# Substitutions in a minibinder against a Knr4/Smi1-like protein

The starting design is a 90-residue minibinder whose strands and loops rest against the helices and loops of its target, a Knr4/Smi1-like domain-containing protein from Bacillota.

Target sequence: MNKKIGEFIIWANENGWDITPKSGFQLNLDSSILSRYKEIPNEYLDFLSVVEKCMTPNEETWFICENEFNNSSDSAFKWNEYELLSLEAAMDDTIWKSEITAWWDNYLPIVMSVDGGYSFYAIDLTNDKGAIVRGYEPEFEEVDKVANSLEEFLELIMSSSIGFQ

Starting binder: MRRRVLLISISRKDDLWTIEVALREPGQSRWEEIERQYLESRRGIDYEEIAERIARIYERHGVDPDKDDIIIRLYEGAPGVLRIVVHLPD

Structure prediction before any mutation:
């Protein structure tokens, strides 16, 4: 197990997060996820293999975990909810819809938030591979880089440089 | 025929409600934020106040429900709580 992920699990539990580790090192992602995202960084696969649930204390921000990706969680939000919202807003503009789909093919969402509005964090799988970006409505696909890697992202959360409630 | 799209997003943090208005012109792939308003309310959403504000937004930005597509999204909740999305057709 990645040492930083273990540190994060301990930190999150001590800081009142609703975090549930898996009993073992296991991951069974739906084939649709694996076919869409062929180069998922190993550090994120490691995170998904050991964390079953991860939600902030106020329950308004959560990591997308195996159950969310497999559509087997009780969340009202799908793992790709913000992609779906963007597609809905494009109406019948097939060119724009193609651009939205192409964009999300290259950005894997890993955190969703409804805290004060809809926002997310994602892994850049294209130009800055492994970097973590943040987007928010209404232009979800216009993102800012917030970390060079998942490991750095977790460190920023633990140091309160990225504030979750 | 492609139409401009007006997106009105209404969200809450504590007692503060935010109304964000974004516009997309035909042939463009980016939203433009054209207005942002704030409301304080301790009693949840006041639909009459929201409707009045939407009507003024229509006036300020020349919105024509016969020619423009309008999406109104109301965000209330956390994971496990259904969000309410209100689409107000003409």
């Amino acid at each position: 197990m990645n040492k930083k992920i273990g540190e994060f699990i301990i930190w999150a539990n001590e800081n009142g997060w609703d975090i549930t580790p898996k009993s073992g090192f296991q991951l069974n992602l739906d084939s649709s996820i694996l076919s869409r995202y062929k180069e998922i960084p190993n550090e994120y696969l490691d995170f998904l293999s050991v964390v079953e649930k991860c939600m902030t204390p106020n329950e308004e921000t959560w990591f997308i975990c195996e159950n969310e990706f497999n559509n087997s969680s009780d969340s009202a939000f799908k793992w790709n909810e913000y992609e779906l919202l963007s597609l809905e807003a494009a109406m019948d503009d097939t060119i724009w819809k193609s651009e939205i789909t192409a964009w999300w093919d290259n950005y894997l969402p890993i955190v969703m938030s409804v805290d004060g509005g809809y926002s997310f964090y994602a892994i850049d799988l294209t130009n800055d591979k492994g970097a973590i970006v943040r987007g928010y409505e209404p232009e979800f696909e216009e993102v800012d880089k917030v970390a060079n890697s998942l490991e750095e992202f977790l460190e920023l959360i633990m140091s309160s440089s990225i504030g979750f409630q | 025929m492609r139409r401009r799209v007006l997106l009105i997003s209404i969200s809450r943090k504590d007692d503060l409600w935010t109304i964000e208005v974004a516009l997309r012109e035909p042939g463009q792939s980016r939203w433009e934020e054209i207005e942002r308003q704030y409301l304080e309310s301790r009693r949840g959403i006041d639909y009459e106040e929201i409707a009045e504000r939407i009507a003024r937004i229509y006036e300020r930005h020349g919105v024509d429900p016969d020619k423009d597509d309008i999406i109104i999204r109301l965000y209330e909740g956390a994971p496990g709580v259904l969000r309410i999305v209100v689409h107000l057709p003409d």

The site is largely acidic, and binder R2, K13, R24, R30, R73 and R83 form salt bridges to it. Binder V5 and I71 cover target M91, W31 lies against target A89, P138 and E139, and Y75 meets target Y118 and E137.

All structures, and all verdicts on whether binding rises, falls or holds, come from computation rather than measurement. Each mutant is built from and compared with the reference, the best design up to that point.

## 1. R73K

Binder R73, on strand 4, lies against target L85, hydrogen-bonds to its backbone and forms a salt bridge with target E88. Can lysine do the same job?

Result: Predicted binding is reduced, and the starting design remains the reference. The mutant cannot be placed reliably on the target. Lysine keeps the charge, but in this arrangement it may miss the reach and multiple hydrogen-bond donors of arginine.

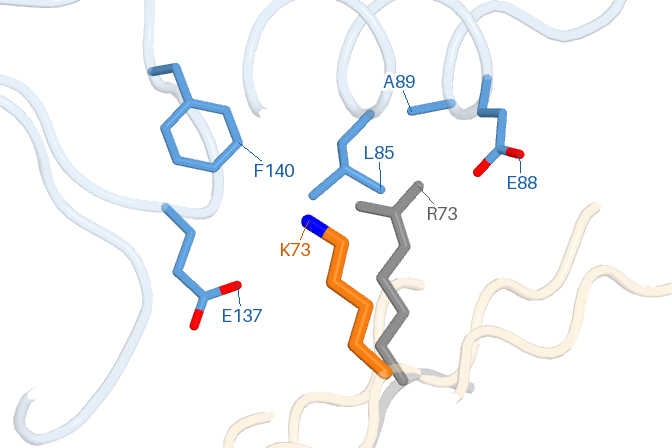
R73K is shown near target L85, E88 and E137, with the old side chain gray, the new one orange and target residues blue. Dashes in these pictures mark polar contacts in a single prediction; the description keeps to bonds found in a majority of the models.

## 2. E20D and A22I

On binder strand 2, E20 grazes target E137 and P138, while A22 rests on P138. What follows from shortening the first and enlarging the second?

Result: The modelled interface deteriorates, and neither substitution is kept. No dependable pose emerges. Isoleucine may crowd the proline, and aspartate retains a negative charge near an acidic residue, but their effects cannot be separated.

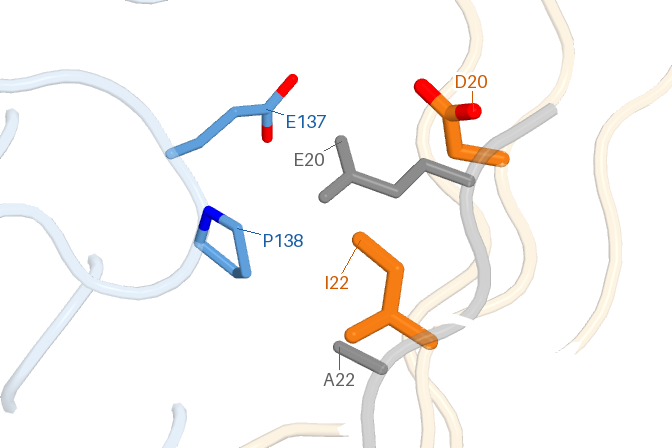
E20D and A22I are shown with target E137 and P138.

## 3. S9R

Binder S9, on strand 1, makes only marginal contact with target E137. How does an arginine fare there?

Result: This is a predicted loss, so serine stays. The mutant's placement is uncertain. Although its charge complements the glutamate, arginine may be too large for the space.

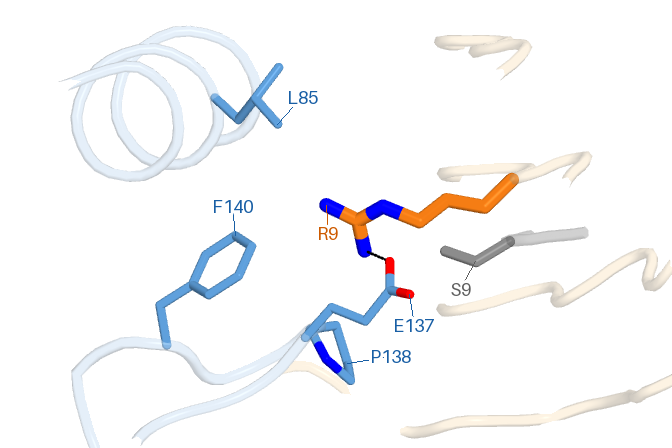
S9R is shown with target L85, E137, P138 and F140.

## 4. S11Y and E20L

Binder S11, on strand 1, brushes target G116 and G117, and E20 is at the edge of target E137 and P138. What do tyrosine and leucine do in their places?

Result: The modelled interface improves, and this mutant becomes the reference. Y11 settles against both glycines, while L20 still makes little contact. Binder R24 loses its salt bridge to target D93. Glycines leave backbone exposed for a flat ring to cover, and leucine removes a possible repulsion from E137, so either substitution could contribute.

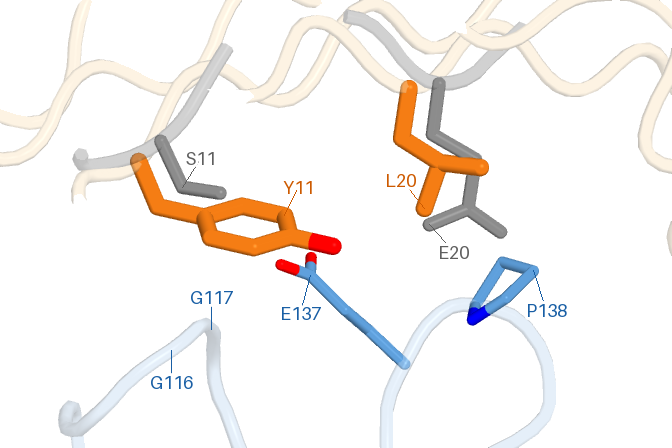
S11Y and E20L are shown with target G116, G117, E137 and P138.

## 5. R2L

Binder R2, in the N-terminal loop, rests on target D93 and forms a salt bridge with it. What happens with an uncharged leucine?

Result: Predicted binding is improved, and L2 is carried forward. Leucine keeps the packing against D93 without the ion pair. A salt bridge from a chain end may be worth little, though the contacts do not explain the gain.

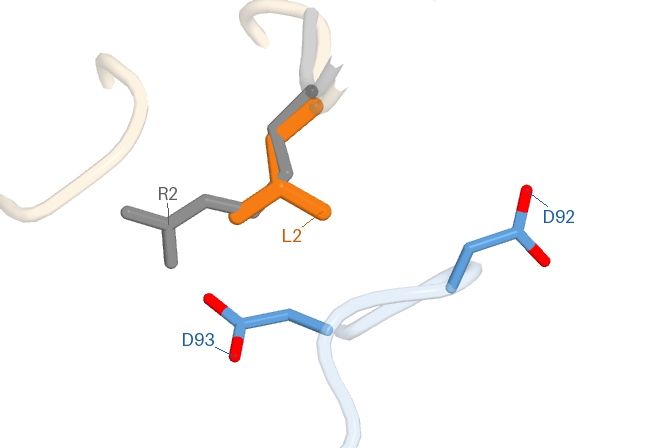
R2L is shown with target D92 and D93.

## 6. V5E and Y75K

Binder V5, on strand 1, touches target M91. Binder Y75, on strand 4, lies against target V114 and Y118 and hydrogen-bonds to E137. How do charged residues fare at both positions?

Result: There is a large predicted loss, and the reference stands. The model finds no trustworthy pose. Glutamate is a poor match for methionine, and lysine lacks tyrosine's broad ring, so either or both could be responsible.

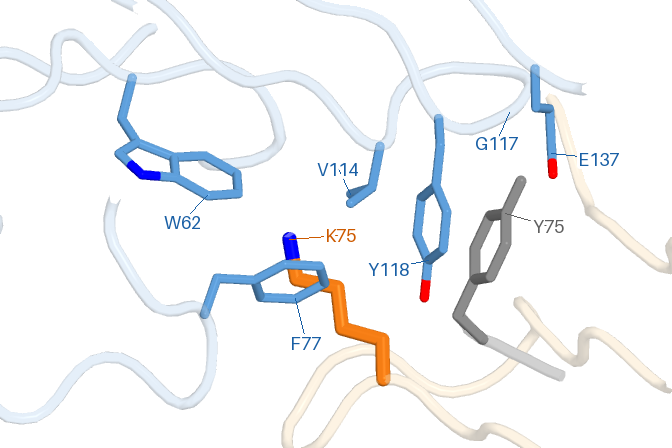
Y75K is shown with the mutant overlaid on the earlier pose, near target F77, V114, Y118 and E137.

## 7. D14G

Binder D14 sits in a loop and has no lasting contact with the target. Does removing its side chain matter?

Result: A predicted gain makes this mutant the reference. G14 has no lasting contact either, but nearby binder residues engage: I10 forms a backbone hydrogen bond to target Y118, Y11 reaches the same tyrosine, and R12 pairs with target E60. Binder W31 gives up a hydrogen bond to the backbone of target P138. Glycine may let the loop adjust, and shedding a negative charge may suit the acidic target.

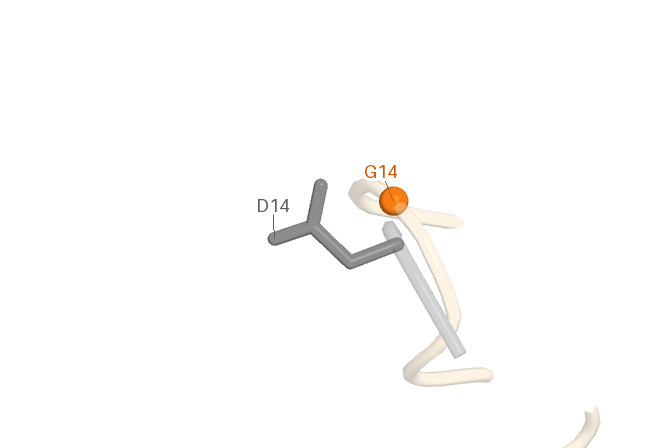
D14G is shown with no target residue close enough to draw.

## 8. R24D and Y75L

Binder R24, on strand 2, now pairs with target D93, lies against W96 and hydrogen-bonds to the backbone of A89. Binder Y75 contacts target F77, L85 and Y118. What is the effect of aspartate and leucine here?

Result: Predicted binding is sharply reduced, and both substitutions are discarded. The docking is left unresolved. Aspartate would bring like charge toward target D93, and leucine cannot offer aromatic packing. As in mutant 6, Y75 does not change alone, so its share is unknown.

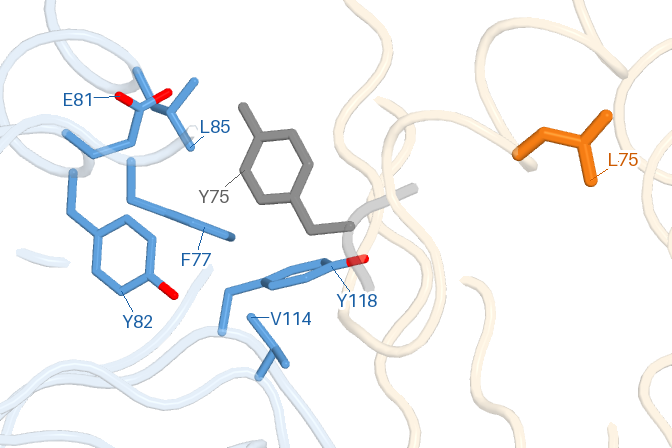
Y75L is shown with the mutant overlaid on the earlier pose, near target F77, L85 and Y118.

## 9. R3Y

Binder R3, in the N-terminal loop, holds no consistent contact with the target. What does tyrosine change?

Result: The modelled interface deteriorates greatly, so R3 stays. Y3 also stays clear of the target. Binder A22 gains contact with target P138, but I10 and Y11 lose target Y118, and Y75 loses target F77. The effect appears indirect, perhaps through lost long-range attraction to the acidic surface.

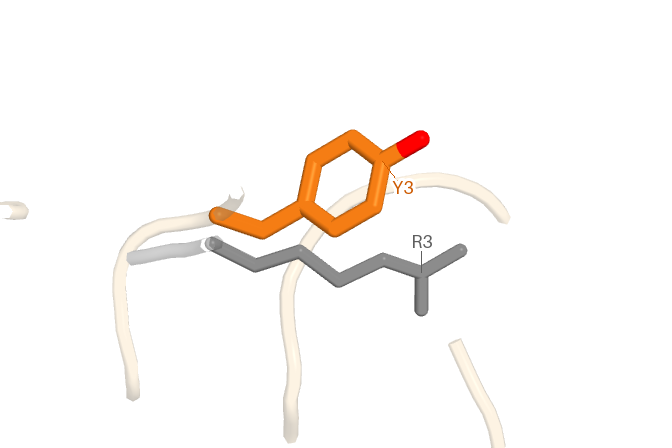
R3Y is shown with no target residue within drawing range.

## 10. Y11D

Binder Y11 covers target G116, G117 and Y118. How does aspartate compare?

Result: Predicted binding is reduced, and tyrosine is retained. D11 touches only G117 and puts negative charge near target E137. Binder I10 and Y75 lose their backbone hydrogen bonds to target Y118. Reduced coverage and repulsion are likely causes, consistent with Y11 contributing in mutant 4.

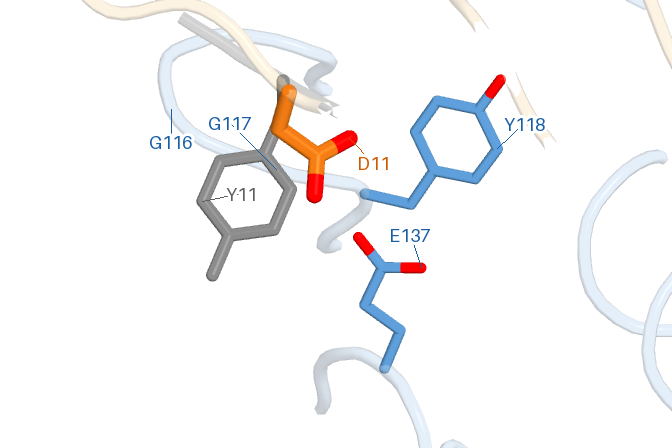
Y11D is shown with target G116, G117, Y118 and E137.

## 11. L2I and R83K

Binder L2 lies against target D92 and D93, and binder R83, on strand 5, forms a salt bridge with target E81. What do two conservative substitutions do?

Result: They bring a predicted loss, leaving the reference as it is. I2 touches only D93, and K83 holds no stable contact. The shorter lysine may fall short of E81, although the thinner packing at position 2 could also matter.

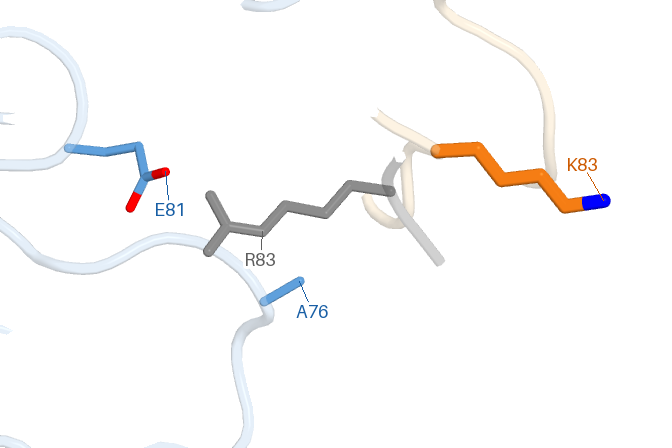
R83K is shown with target A76 and E81.

## 12. V81Y and H87F

On binder strand 5, V81 skims target A76 and H87 rests on target M91. How do tyrosine and phenylalanine affect the fit?

Result: The modelled interface improves, giving a new reference. The binder shifts, with Y81 against target Y118 and F87 across target A89 and M91. Binder R3 and R73 gain salt bridges to target D92 and E88, respectively. Binder V5 leaves target M91, and I10 and Y11 leave target Y118. The new rings plausibly take over those hydrophobic patches, though neither is tested alone.

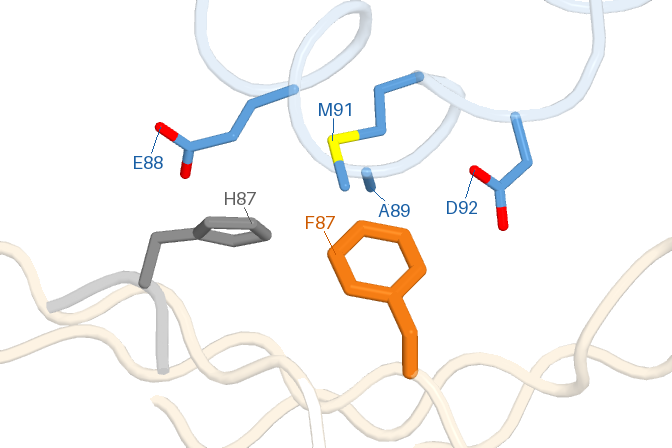
H87F is shown with the old binder overlaid on the new pose, near target E88, A89, M91 and D92.

## 13. W17F and L39M

Neither binder W17, on strand 2, nor L39, on strand 3, keeps contact with the target. What comes of exchanging them for other hydrophobic residues?

Result: The predicted loss is large, and the pair is dropped. Both new residues remain off the interface, yet the pose moves. Binder V5 returns to target M91, while R3 and R12 lose their salt bridges to target D92 and E60. Altered packing within the binder may be the cause.

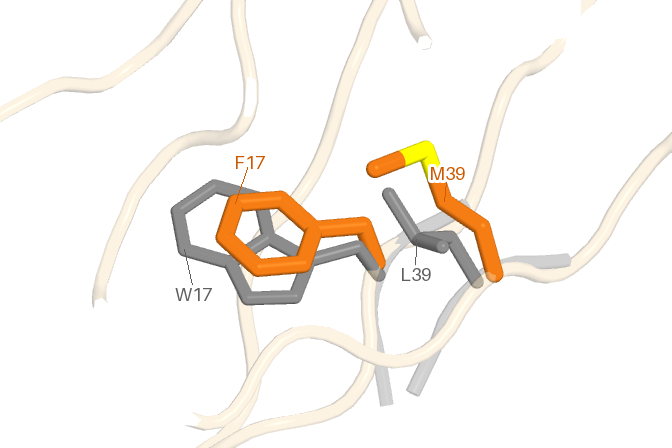
W17F and L39M are shown with no target residue near enough to draw.

## 14. I10V and R73K

Binder I10, on strand 1, now lacks a persistent target contact, while R73 lies against target E88 and pairs with its charge. How do valine and lysine perform in this setting?

Result: Predicted binding is essentially unchanged, and the reference is kept. V10 forms a backbone hydrogen bond to target Y118, and K73 pairs with target E81 instead. Binder Y11 regains target Y118 as Y75 loses it, and R83 loses its bridge to target E88. These trades may cancel. The contrast with mutant 1 suggests that the cost of lysine depends on the surrounding residues and pose.

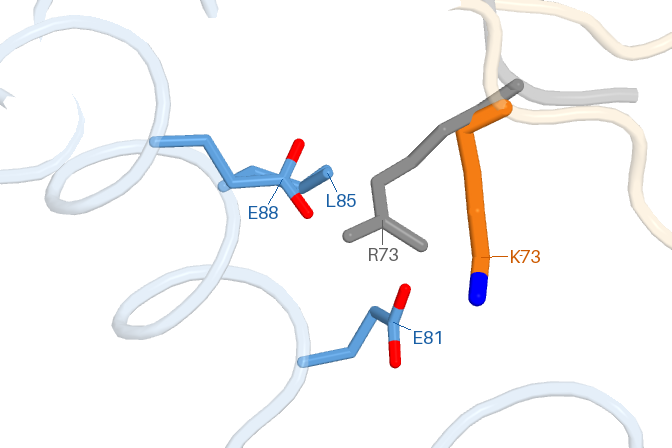
R73K is shown with target E81, L85 and E88.

## 15. I10V and L74I

Binder I10 and L74, the latter on strand 4, both lack sustained target contacts. What happens when valine and isoleucine replace them?

Result: The modelled interface deteriorates severely, and neither substitution is adopted. Neither new residue engages the target, but the binder shifts. It regains contacts with target M91 and D93 while losing those of binder R3, L7 and I71 with target D92, E137 and E88, respectively. Since I10V is tolerated in mutant 14, suspicion falls on L74I or the combination, perhaps through disturbed packing inside the binder.

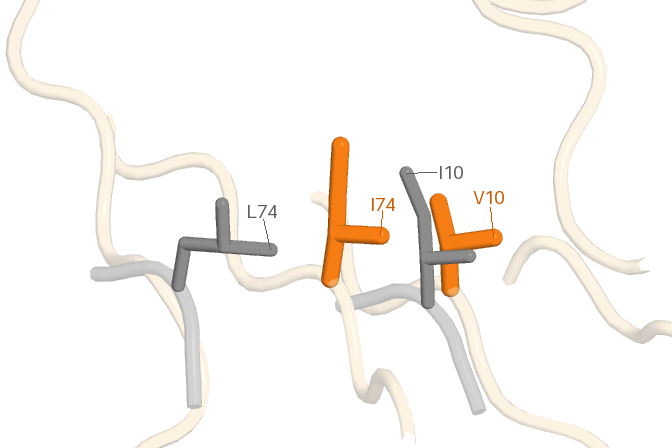
I10V and L74I are shown with no target residue close enough to include.

## What the target wants from a binder

The best design is mutant 12, which carries R2L, S11Y, D14G, E20L, V81Y and H87F. Its modelled interface is confident, and its predicted binding is far better than at the start.

Final binder: MLRRVLLISIYRKGDLWTILVALREPGQSRWEEIERQYLESRRGIDYEEIAERIARIYERHGVDPDKDDIIIRLYEGAPGYLRIVVFLPD

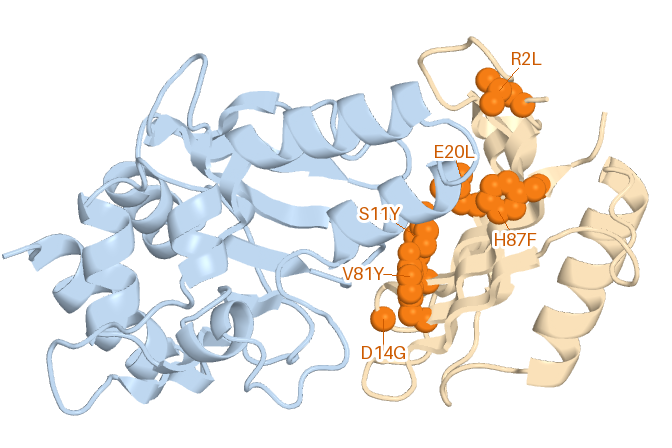
The final complex is shown with the target pale blue, the binder pale orange and side chains that differ from the start as orange spheres.

The predictions favor aromatic side chains over the target's uncharged patches. Binder Y11 covers target G116 and G117, Y75 and Y81 meet target Y118, and F87 spans target A89 and M91. Binder W31, never substituted, lies against target A89, W96, P138 and E139.

Around these rings, the models favor positive side chains facing acidic ones. Binder R3 pairs with target D92, R12 with E60, K13 with D115, R30 with E142, R73 with E88, and R83 with E88 and E137. Arginine looks the safer choice at binder positions 73 and 83. Leucine suits position 2, glycine suits position 14, and a small serine at position 9 hydrogen-bonds to target E137.

The predictions argue against adding acidic residues at the interface, placing arginine at binder position 9 or giving up the ring at position 75, though that last evidence comes from paired substitutions. They also favor keeping binder W17, L39 and L74, since mutants with mild changes at these noncontacting positions shift the pose and suffer large predicted losses.